# Side-chain swaps in a nanobody against a UPF0235 protein

The starting design is a 115-residue nanobody facing UPF0235 protein A3H29_11520, from unclassified Acidobacteriota. Every structure and outcome here is computed, and none is measured.

Target sequence: MLADPAAEMIAPAPGGVLLAVRIVPRAGRSGVAGIRDGALLVRVNAPPVEGAANAELIEVLARLLDVPKRAVTIVAGERSRLKRVRVEGMTVEDVNAKCRMPNAQ

Starting nanobody: EVQLVESGGGLVQAGESLRLSCAASGSPFDIRWWGWYRQPPGKQREGVAAINVFGLKYYAESVKGRFAISKANAKNTVYLQMNSLRPEDTAVYYCKVTGPRSSYWGQGTQVTVSS

Co-folded model of the target and the binder:
């Protein structure tokens, strides 16, 4: 139970998971780029206008996890580059499995 | 566009170590995981190790405890530390970066382990 390397970034929540996310706006392309300071680093094209960058973030995460956009909700940090995001209908294990090497032969 | 360049391969003796690097040129976006595959002589390519975007690491059973994958977050670079090498680890090692919409392969780097 101690020392799950992903525990800071992904936490269980009722009916889903919570993610810690840091966005970088105006990055030229959108997508998950890695980890920074215990948060998922997500680059978005949108300018740092709150609504635009947040909508793009939801789209990126929905695509990453193969869930509908409605399952993805920003629950904290709407005006901040550091955000908490809820994803409904997934466990921590589901999130990790979605992002595994697909043909780990 | 994104290109992956592996380095660090070579000829070593059994029991020695090598560290492979996979550097991405450009800015890889939309990623799920980074990984290493290998193709031993006369065999199909097989998965070796991977690290996903959440930092979780996966290893083939044959390399567990001997190989370690890591990622330098600031450098767009993934490493494979290969310790206690055996002749059966001889293969071309390939880096792969994969996301929901795209994937990229490196050219491969030869690792040869003599007894």
């Amino acid at each position: 139970m101690l020392a799950d390397p992903a525990a800071e970034m992904i936490a269980p929540a009722p009916g889903g998971v919570l993610l810690a996310v840091r966005i970088v706006p105006r990055a030229g392309r959108s997508g998950v780029a890695g980890i920074r300071d215990g948060a998922l680093l997500v680059r978005v094209n949108a300018p740092p206008v709150e609504g635009a960058a947040n909508a793009e973030l939801i789209e990126v995460l929905a695509r990453l996890l193969d869930v509908p956009k409605r399952a993805v909700t920003i629950v904290a940090g709407e005006r901040s580059r550091l955000k908490r995001v809820r994803v409904e209908g997934m466990t921590v294990e589901d999130v990790n499995a979605k992002c595994r090497m697909p043909n780990a032969q | 566009e994104v290109q992956l360049v592996e380095s660090g391969g070579g000829l070593v003796q059994a029991g020695e170590s090598l560290r492979l690097s996979c550097a991405a040129s450009g800015s890889p976006f939309d990623i799920r995981w980074w990984g290493w595959y290998r193709q031993p002589p006369g065999k199909q390519r097989e998965g070796v190790a991977a690290i996903n975007v959440f930092g979780l690491k996966y290893y083939a059973e044959s390399v567990k405890g001997r190989f370690a994958i890591s990622k330098a977050n600031a450098k767009n670079t993934v490493y494979l530390q290969m310790n206690s090498l055996r002749p059966e680890d001889t293969a071309v090692y390939y880096c792969k970066v994969t996301g929901p919409r795209s994937s990229y392969w490196g050219q491969g780097t030869q690792v040869t382990v003599s007894s």

Residues are numbered sequentially along each chain, without an antibody numbering scheme. The binder's CDR1 lies along the target's strand at Val32, pairing backbone to backbone. CDR2 meets a hydrophobic patch around target Leu40 and Cys99, and CDR3 rests against the helix carrying target Arg63. Binder Trp33 and Tyr37 cover target Met101.

Each design makes swaps in the template, the best binder so far, and is compared with it.

## 1. Arg32Leu

Binder Arg32 hydrogen-bonds to the backbone of target Leu64 and packs against Lys98 and Cys99. If leucine is introduced, binding is predicted to weaken greatly. No reliable pose emerges. Leucine's side chain cannot donate a hydrogen bond, which may explain the loss.

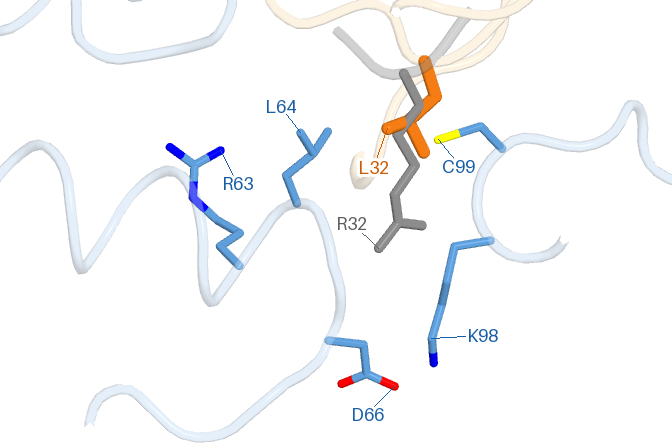
Arg32Leu near target Leu64, Lys98 and Cys99, with the old side chain gray, the new one orange and target residues blue. Dashes in these pictures mark polar contacts in a single prediction; some don't hold up in repeat predictions, and the text doesn't count them.

## 2. Tyr58Pro

Binder Tyr58, in CDR2, only grazes target Arg100. Upon the swap to proline, the complex is predicted to form less readily. Pro58 brushes target Met101, while binder Tyr37 trades its packing there for a hydrogen bond to the target's Pro102 backbone. Proline may distort the local backbone while offering little in return.

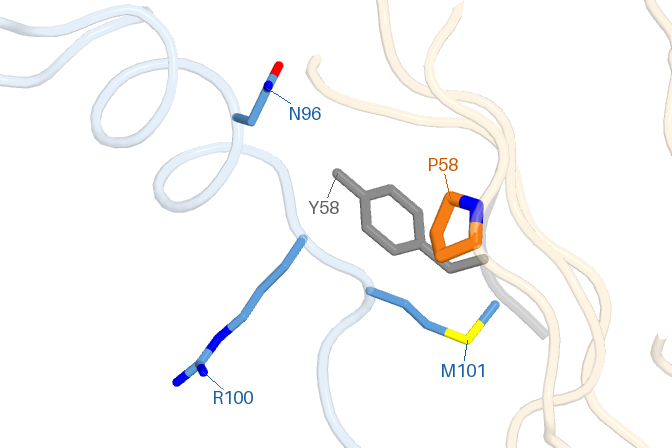
Tyr58Pro beside target Arg100 and Met101.

## 3. Pro100Arg

Binder Pro100, in CDR3, packs against target Arg63. For the Pro100Arg variant, predicted binding deteriorates sharply. Its placement is uncertain, but repulsion is a plausible cause, since binder Arg101 already puts positive charge near that target arginine.

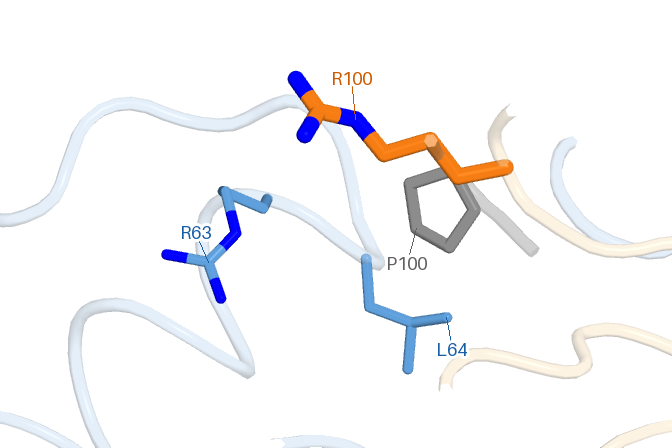
Pro100Arg beside target Arg63 and Leu64.

## 4. Tyr58Asp

Binder Tyr58 has only its glancing contact with target Arg100. If aspartate is introduced, binding is expected to improve. Asp58 forms a salt bridge with that arginine, binder Leu56 packs against it too, and binder Asn52 gains a hydrogen bond to target Asn96. Charge pairing probably turns a marginal position into a useful one. This design becomes the template.

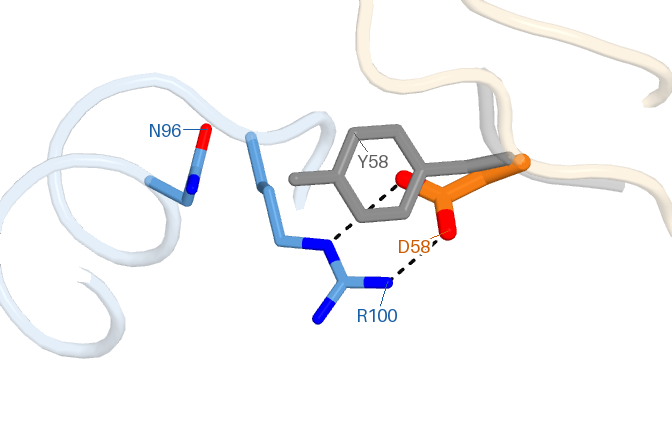
Tyr58Asp beside target Asn96 and Arg100.

## 5. Phe54Tyr and Pro100Thr

Binder Phe54 sits among target Met9, Ile10, Leu40, Val95 and Cys99, while Pro100 leans on target Arg63. Upon both swaps, the modelled complex forms less readily. The binder adopts a different pose, with Tyr54 against target Leu64 and Thr100 making no lasting contact. A hydroxyl may suit the hydrophobic patch poorly, though either swap could be responsible.

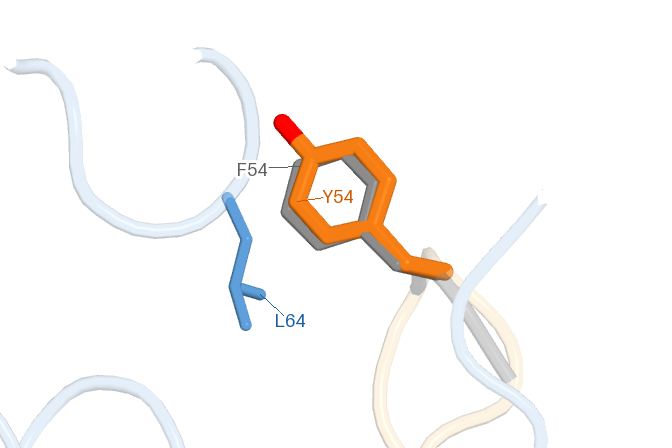
Phe54Tyr near target Leu64, with the old binder laid onto the new pose.

## 6. Pro28Gly and Asn52Gln

Binder Pro28 skims target Val32 and Ala33. Binder Asn52 hydrogen-bonds to target Asn96 and the Cys99 backbone. For this double variant, predicted binding deteriorates. Gln52 keeps the bond to Asn96 but loses the backbone bond, and binder Phe29 leaves target Ser30 and Gly31. The longer amide may fit less well, or glycine may loosen CDR1.

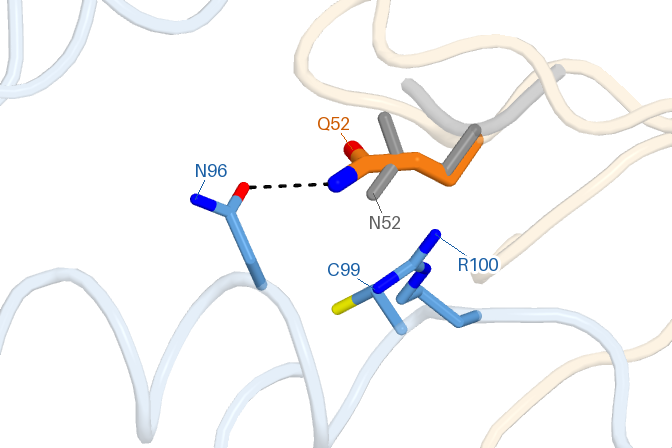
Asn52Gln beside target Asn96, Cys99 and Arg100.

## 7. Arg32Leu

In the Asp58 template, binder Arg32 hydrogen-bonds to the backbones of target Arg63 and Leu64. If leucine replaces it here, binding is predicted to weaken greatly. Again no pose is dependable, suggesting that the salt bridge at position 58 cannot compensate for the lost arginine.

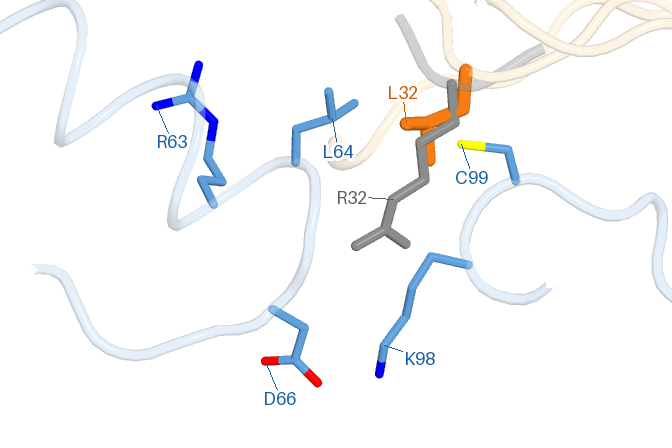
Arg32Leu near target Arg63, Leu64, Lys98 and Cys99.

## 8. Phe29Leu and Asn52Ser

Binder Phe29 lies across target Arg29, Ser30 and Gly31, and Asn52 bonds to target Asn96 and Cys99. Upon these swaps, the complex is predicted to form more readily. Leu29 touches only Arg29. Ser52 gives up the hydrogen bonds but still packs on Cys99, which binder Trp33 now also reaches. Smaller side chains may let the loops settle, but the contacts do not clearly explain the gain, and neither swap can be credited alone. Both enter the template.

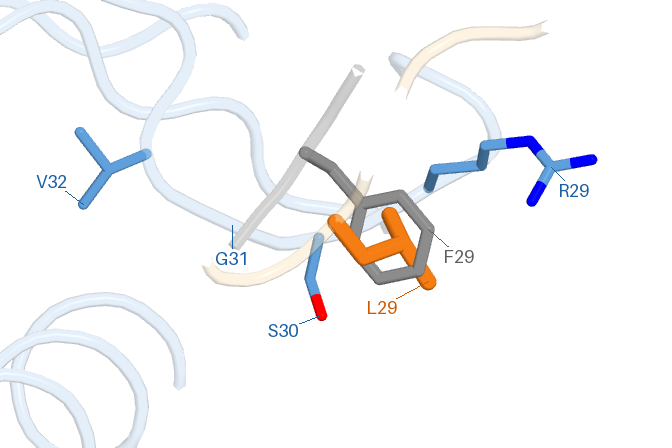
Phe29Leu beside target Arg29, Ser30 and Gly31.

## 9. Arg32Leu

With Leu29 and Ser52 in place, binder Arg32 still bonds to the target's Leu64 backbone and packs on Lys98 and Cys99. For the Arg32Leu variant, predicted binding deteriorates sharply. This time there is a pose to inspect: Leu32 touches Leu64 without bonding to it, and the Asp58 salt bridge disappears. Nonpolar contact seems a poor substitute for arginine's reach and hydrogen bonding.

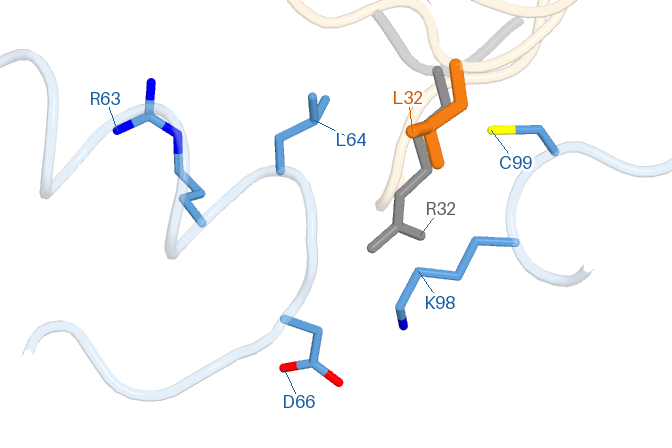
Arg32Leu beside target Leu64, Lys98 and Cys99.

## 10. Asp30Trp

Binder Asp30, in CDR1, forms a salt bridge with target Arg63. If tryptophan is introduced, binding is expected to weaken greatly. Trp30 packs on target Gly31, Val60 and Arg63 and hydrogen-bonds to the Ser30 backbone. The broader contact apparently cannot repay the lost charge pair.

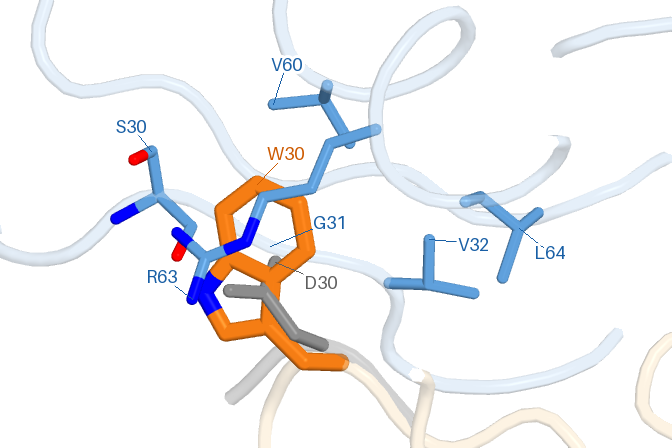
Asp30Trp among target Ser30, Gly31, Val60 and Arg63.

## 11. Asp30Ser and Asp58Leu

These binder aspartates pair with target Arg63 and Arg100, respectively. Upon both swaps, the complex is predicted to form far less readily. The binder cannot be placed with confidence. Losing both salt bridges is the likely cause, although their shares cannot be separated.

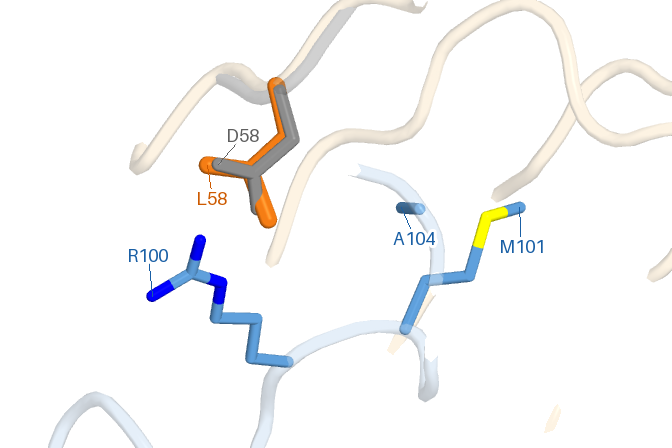
Asp58Leu near target Arg100, Met101 and Ala104, with the variant laid onto the template's pose.

## 12. Ala50Ser and Leu56Glu

In CDR2, Ala50 packs against target Met101 and Leu56 against target Asn96. For this double variant, predicted binding deteriorates sharply, and the pose is uncertain. Both swaps put polar groups where nonpolar side chains were packing, so either could carry a cost for shedding water.

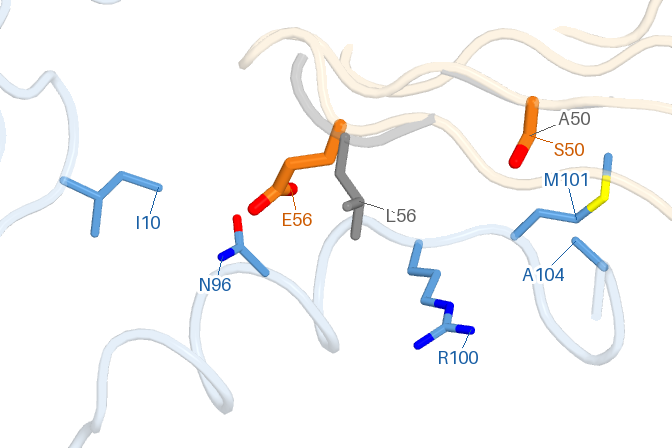
Ala50Ser and Leu56Glu near target Asn96, Arg100 and Met101, with the variant laid onto the template's pose.

## 13. Arg32Asp

Binder Arg32 spans from the target's Leu64 backbone to Lys98 and Cys99. If aspartate is introduced, binding is predicted to weaken greatly. No credible pose results. Although target Lys98 might seem to invite an acid, aspartate is short and, like leucine, cannot donate to a backbone carbonyl.

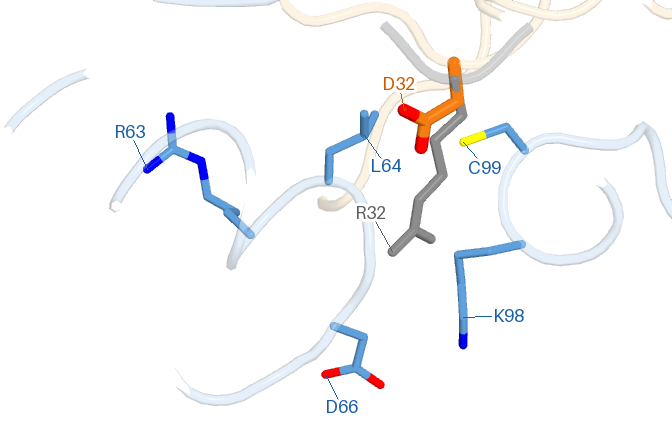
Arg32Asp near target Leu64, Asp66 and Lys98, with the variant laid onto the template's pose.

## 14. Leu56Ser

Binder Leu56 rests against target Asn96. Upon the swap to serine, the modelled complex forms far less readily. Ser56 holds no steady contact, the pose shifts, and binder Asn73 loses its hydrogen bond to the target's Ile35 backbone. Leucine's nonpolar bulk probably helps seat CDR2.

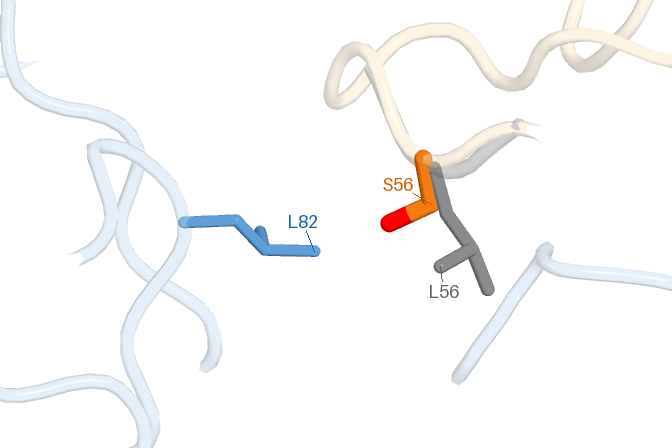
Leu56Ser with target Leu82, showing the old binder laid onto the new pose.

## 15. Asp30Ser and Gly35Tyr

Binder Asp30 pairs with target Arg63, while binder Gly35 just reaches target Met101. For this double variant, predicted binding deteriorates sharply, leaving no trustworthy pose. Serine removes the charge pair and tyrosine may crowd the methionine, but neither effect is isolated.

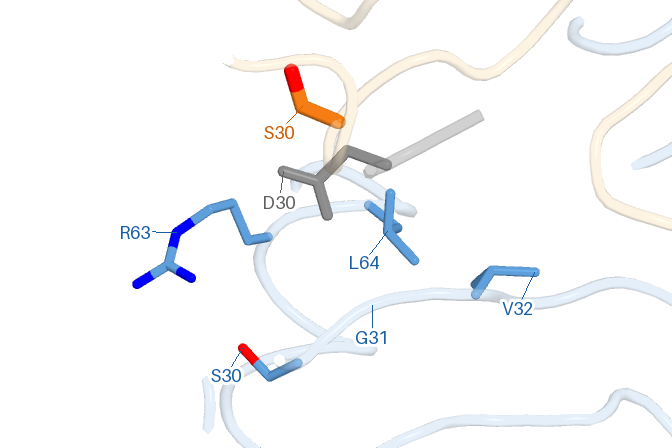
Asp30Ser near target Ser30, Val32 and Arg63.

## 16. Ala50Asp

Binder Ala50 presents its methyl group to target Met101. If aspartate is introduced, binding is expected to weaken greatly. The pose is unresolved, but burying a carboxylate against methionine would be costly, even with target Arg100 nearby.

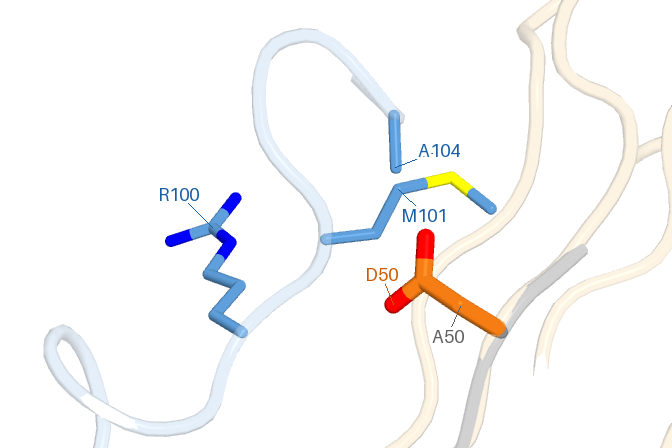
Ala50Asp near target Arg100 and Met101, with the variant laid onto the template's pose.

## 17. Pro100Val

Binder Pro100 packs against target Arg63. Upon the swap to valine, the complex is predicted to form more readily. Val100 touches both Arg63 and Leu64, while binder Arg101 stops packing on Arg63. A compact nonpolar side chain seems to suit this helix surface, and like-charge repulsion may ease. Similarly shaped but polar threonine was tried only alongside Phe54Tyr, so it offers no clean comparison. This design becomes the template.

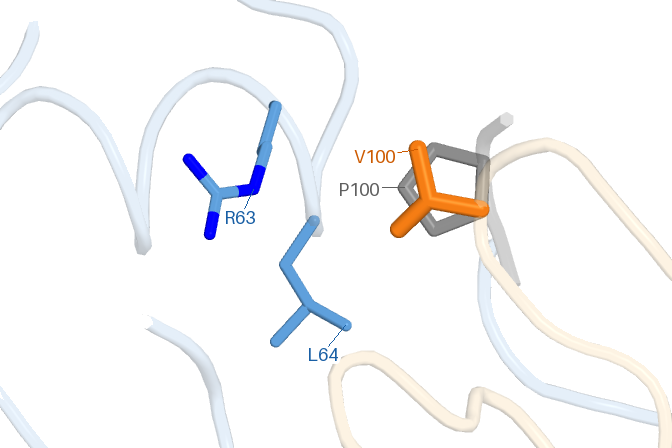
Pro100Val beside target Arg63 and Leu64.

## 18. Phe54Trp

Binder Phe54 nestles among target Met9, Ile10, Leu40, Leu65, Val95 and Cys99. For the Phe54Trp variant, predicted binding deteriorates sharply. No pose can be assigned reliably. Together with the tyrosine design, this suggests a pocket with little tolerance for a larger or more polar ring.

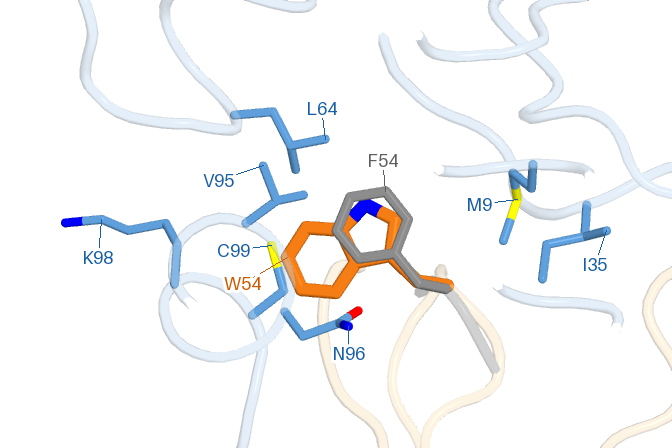
Phe54Trp near target Met9, Val95 and Cys99, with the variant laid onto the template's pose.

## What this target wants from a binder

The best design combines Phe29Leu, Asn52Ser, Tyr58Asp and Pro100Val. It is predicted to bind far better than the starting nanobody, and its interface is modelled with confidence.

Final nanobody: EVQLVESGGGLVQAGESLRLSCAASGSPLDIRWWGWYRQPPGKQREGVAAISVFGLKDYAESVKGRFAISKANAKNTVYLQMNSLRPEDTAVYYCKVTGVRSSYWGQGTQVTVSS

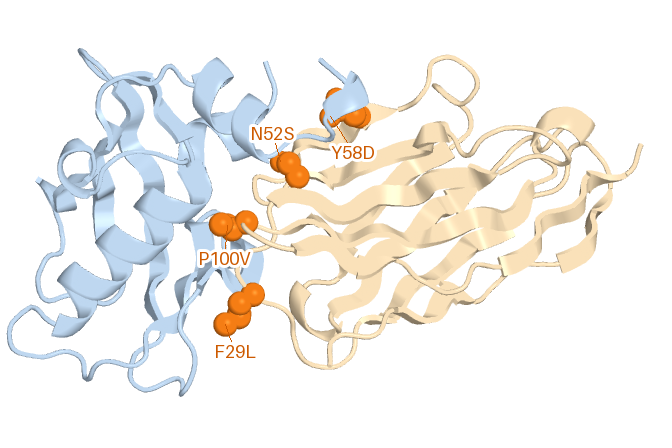
The final complex, with the target pale blue, the binder pale orange and side chains that differ from the start as orange spheres.

The predictions favor acidic side chains at binder positions 30 and 58, facing target Arg63 and Arg100. Between them, binder Arg32 supplies a long hydrogen-bond donor to the backbone at target Arg63 and Leu64, while CDR1 pairs with the strand at target Val32.

The favored packing is nonpolar and closely sized: binder Phe54 in the hydrophobic pocket, Ala50 against target Met101, Leu56 against target Asn96 and Arg100, and Val100 against target Arg63 and Leu64. Binder Trp33, never varied, covers target Cys99 through Pro102. Leu29 and Ser52 are supported only as a pair.

The predictions argue against removing the salt bridges, replacing Arg32 with leucine or aspartate, or adding positive charge at binder position 100. They also disfavor proline at 58, a larger ring at 54, and polar or charged side chains at 50 and 56.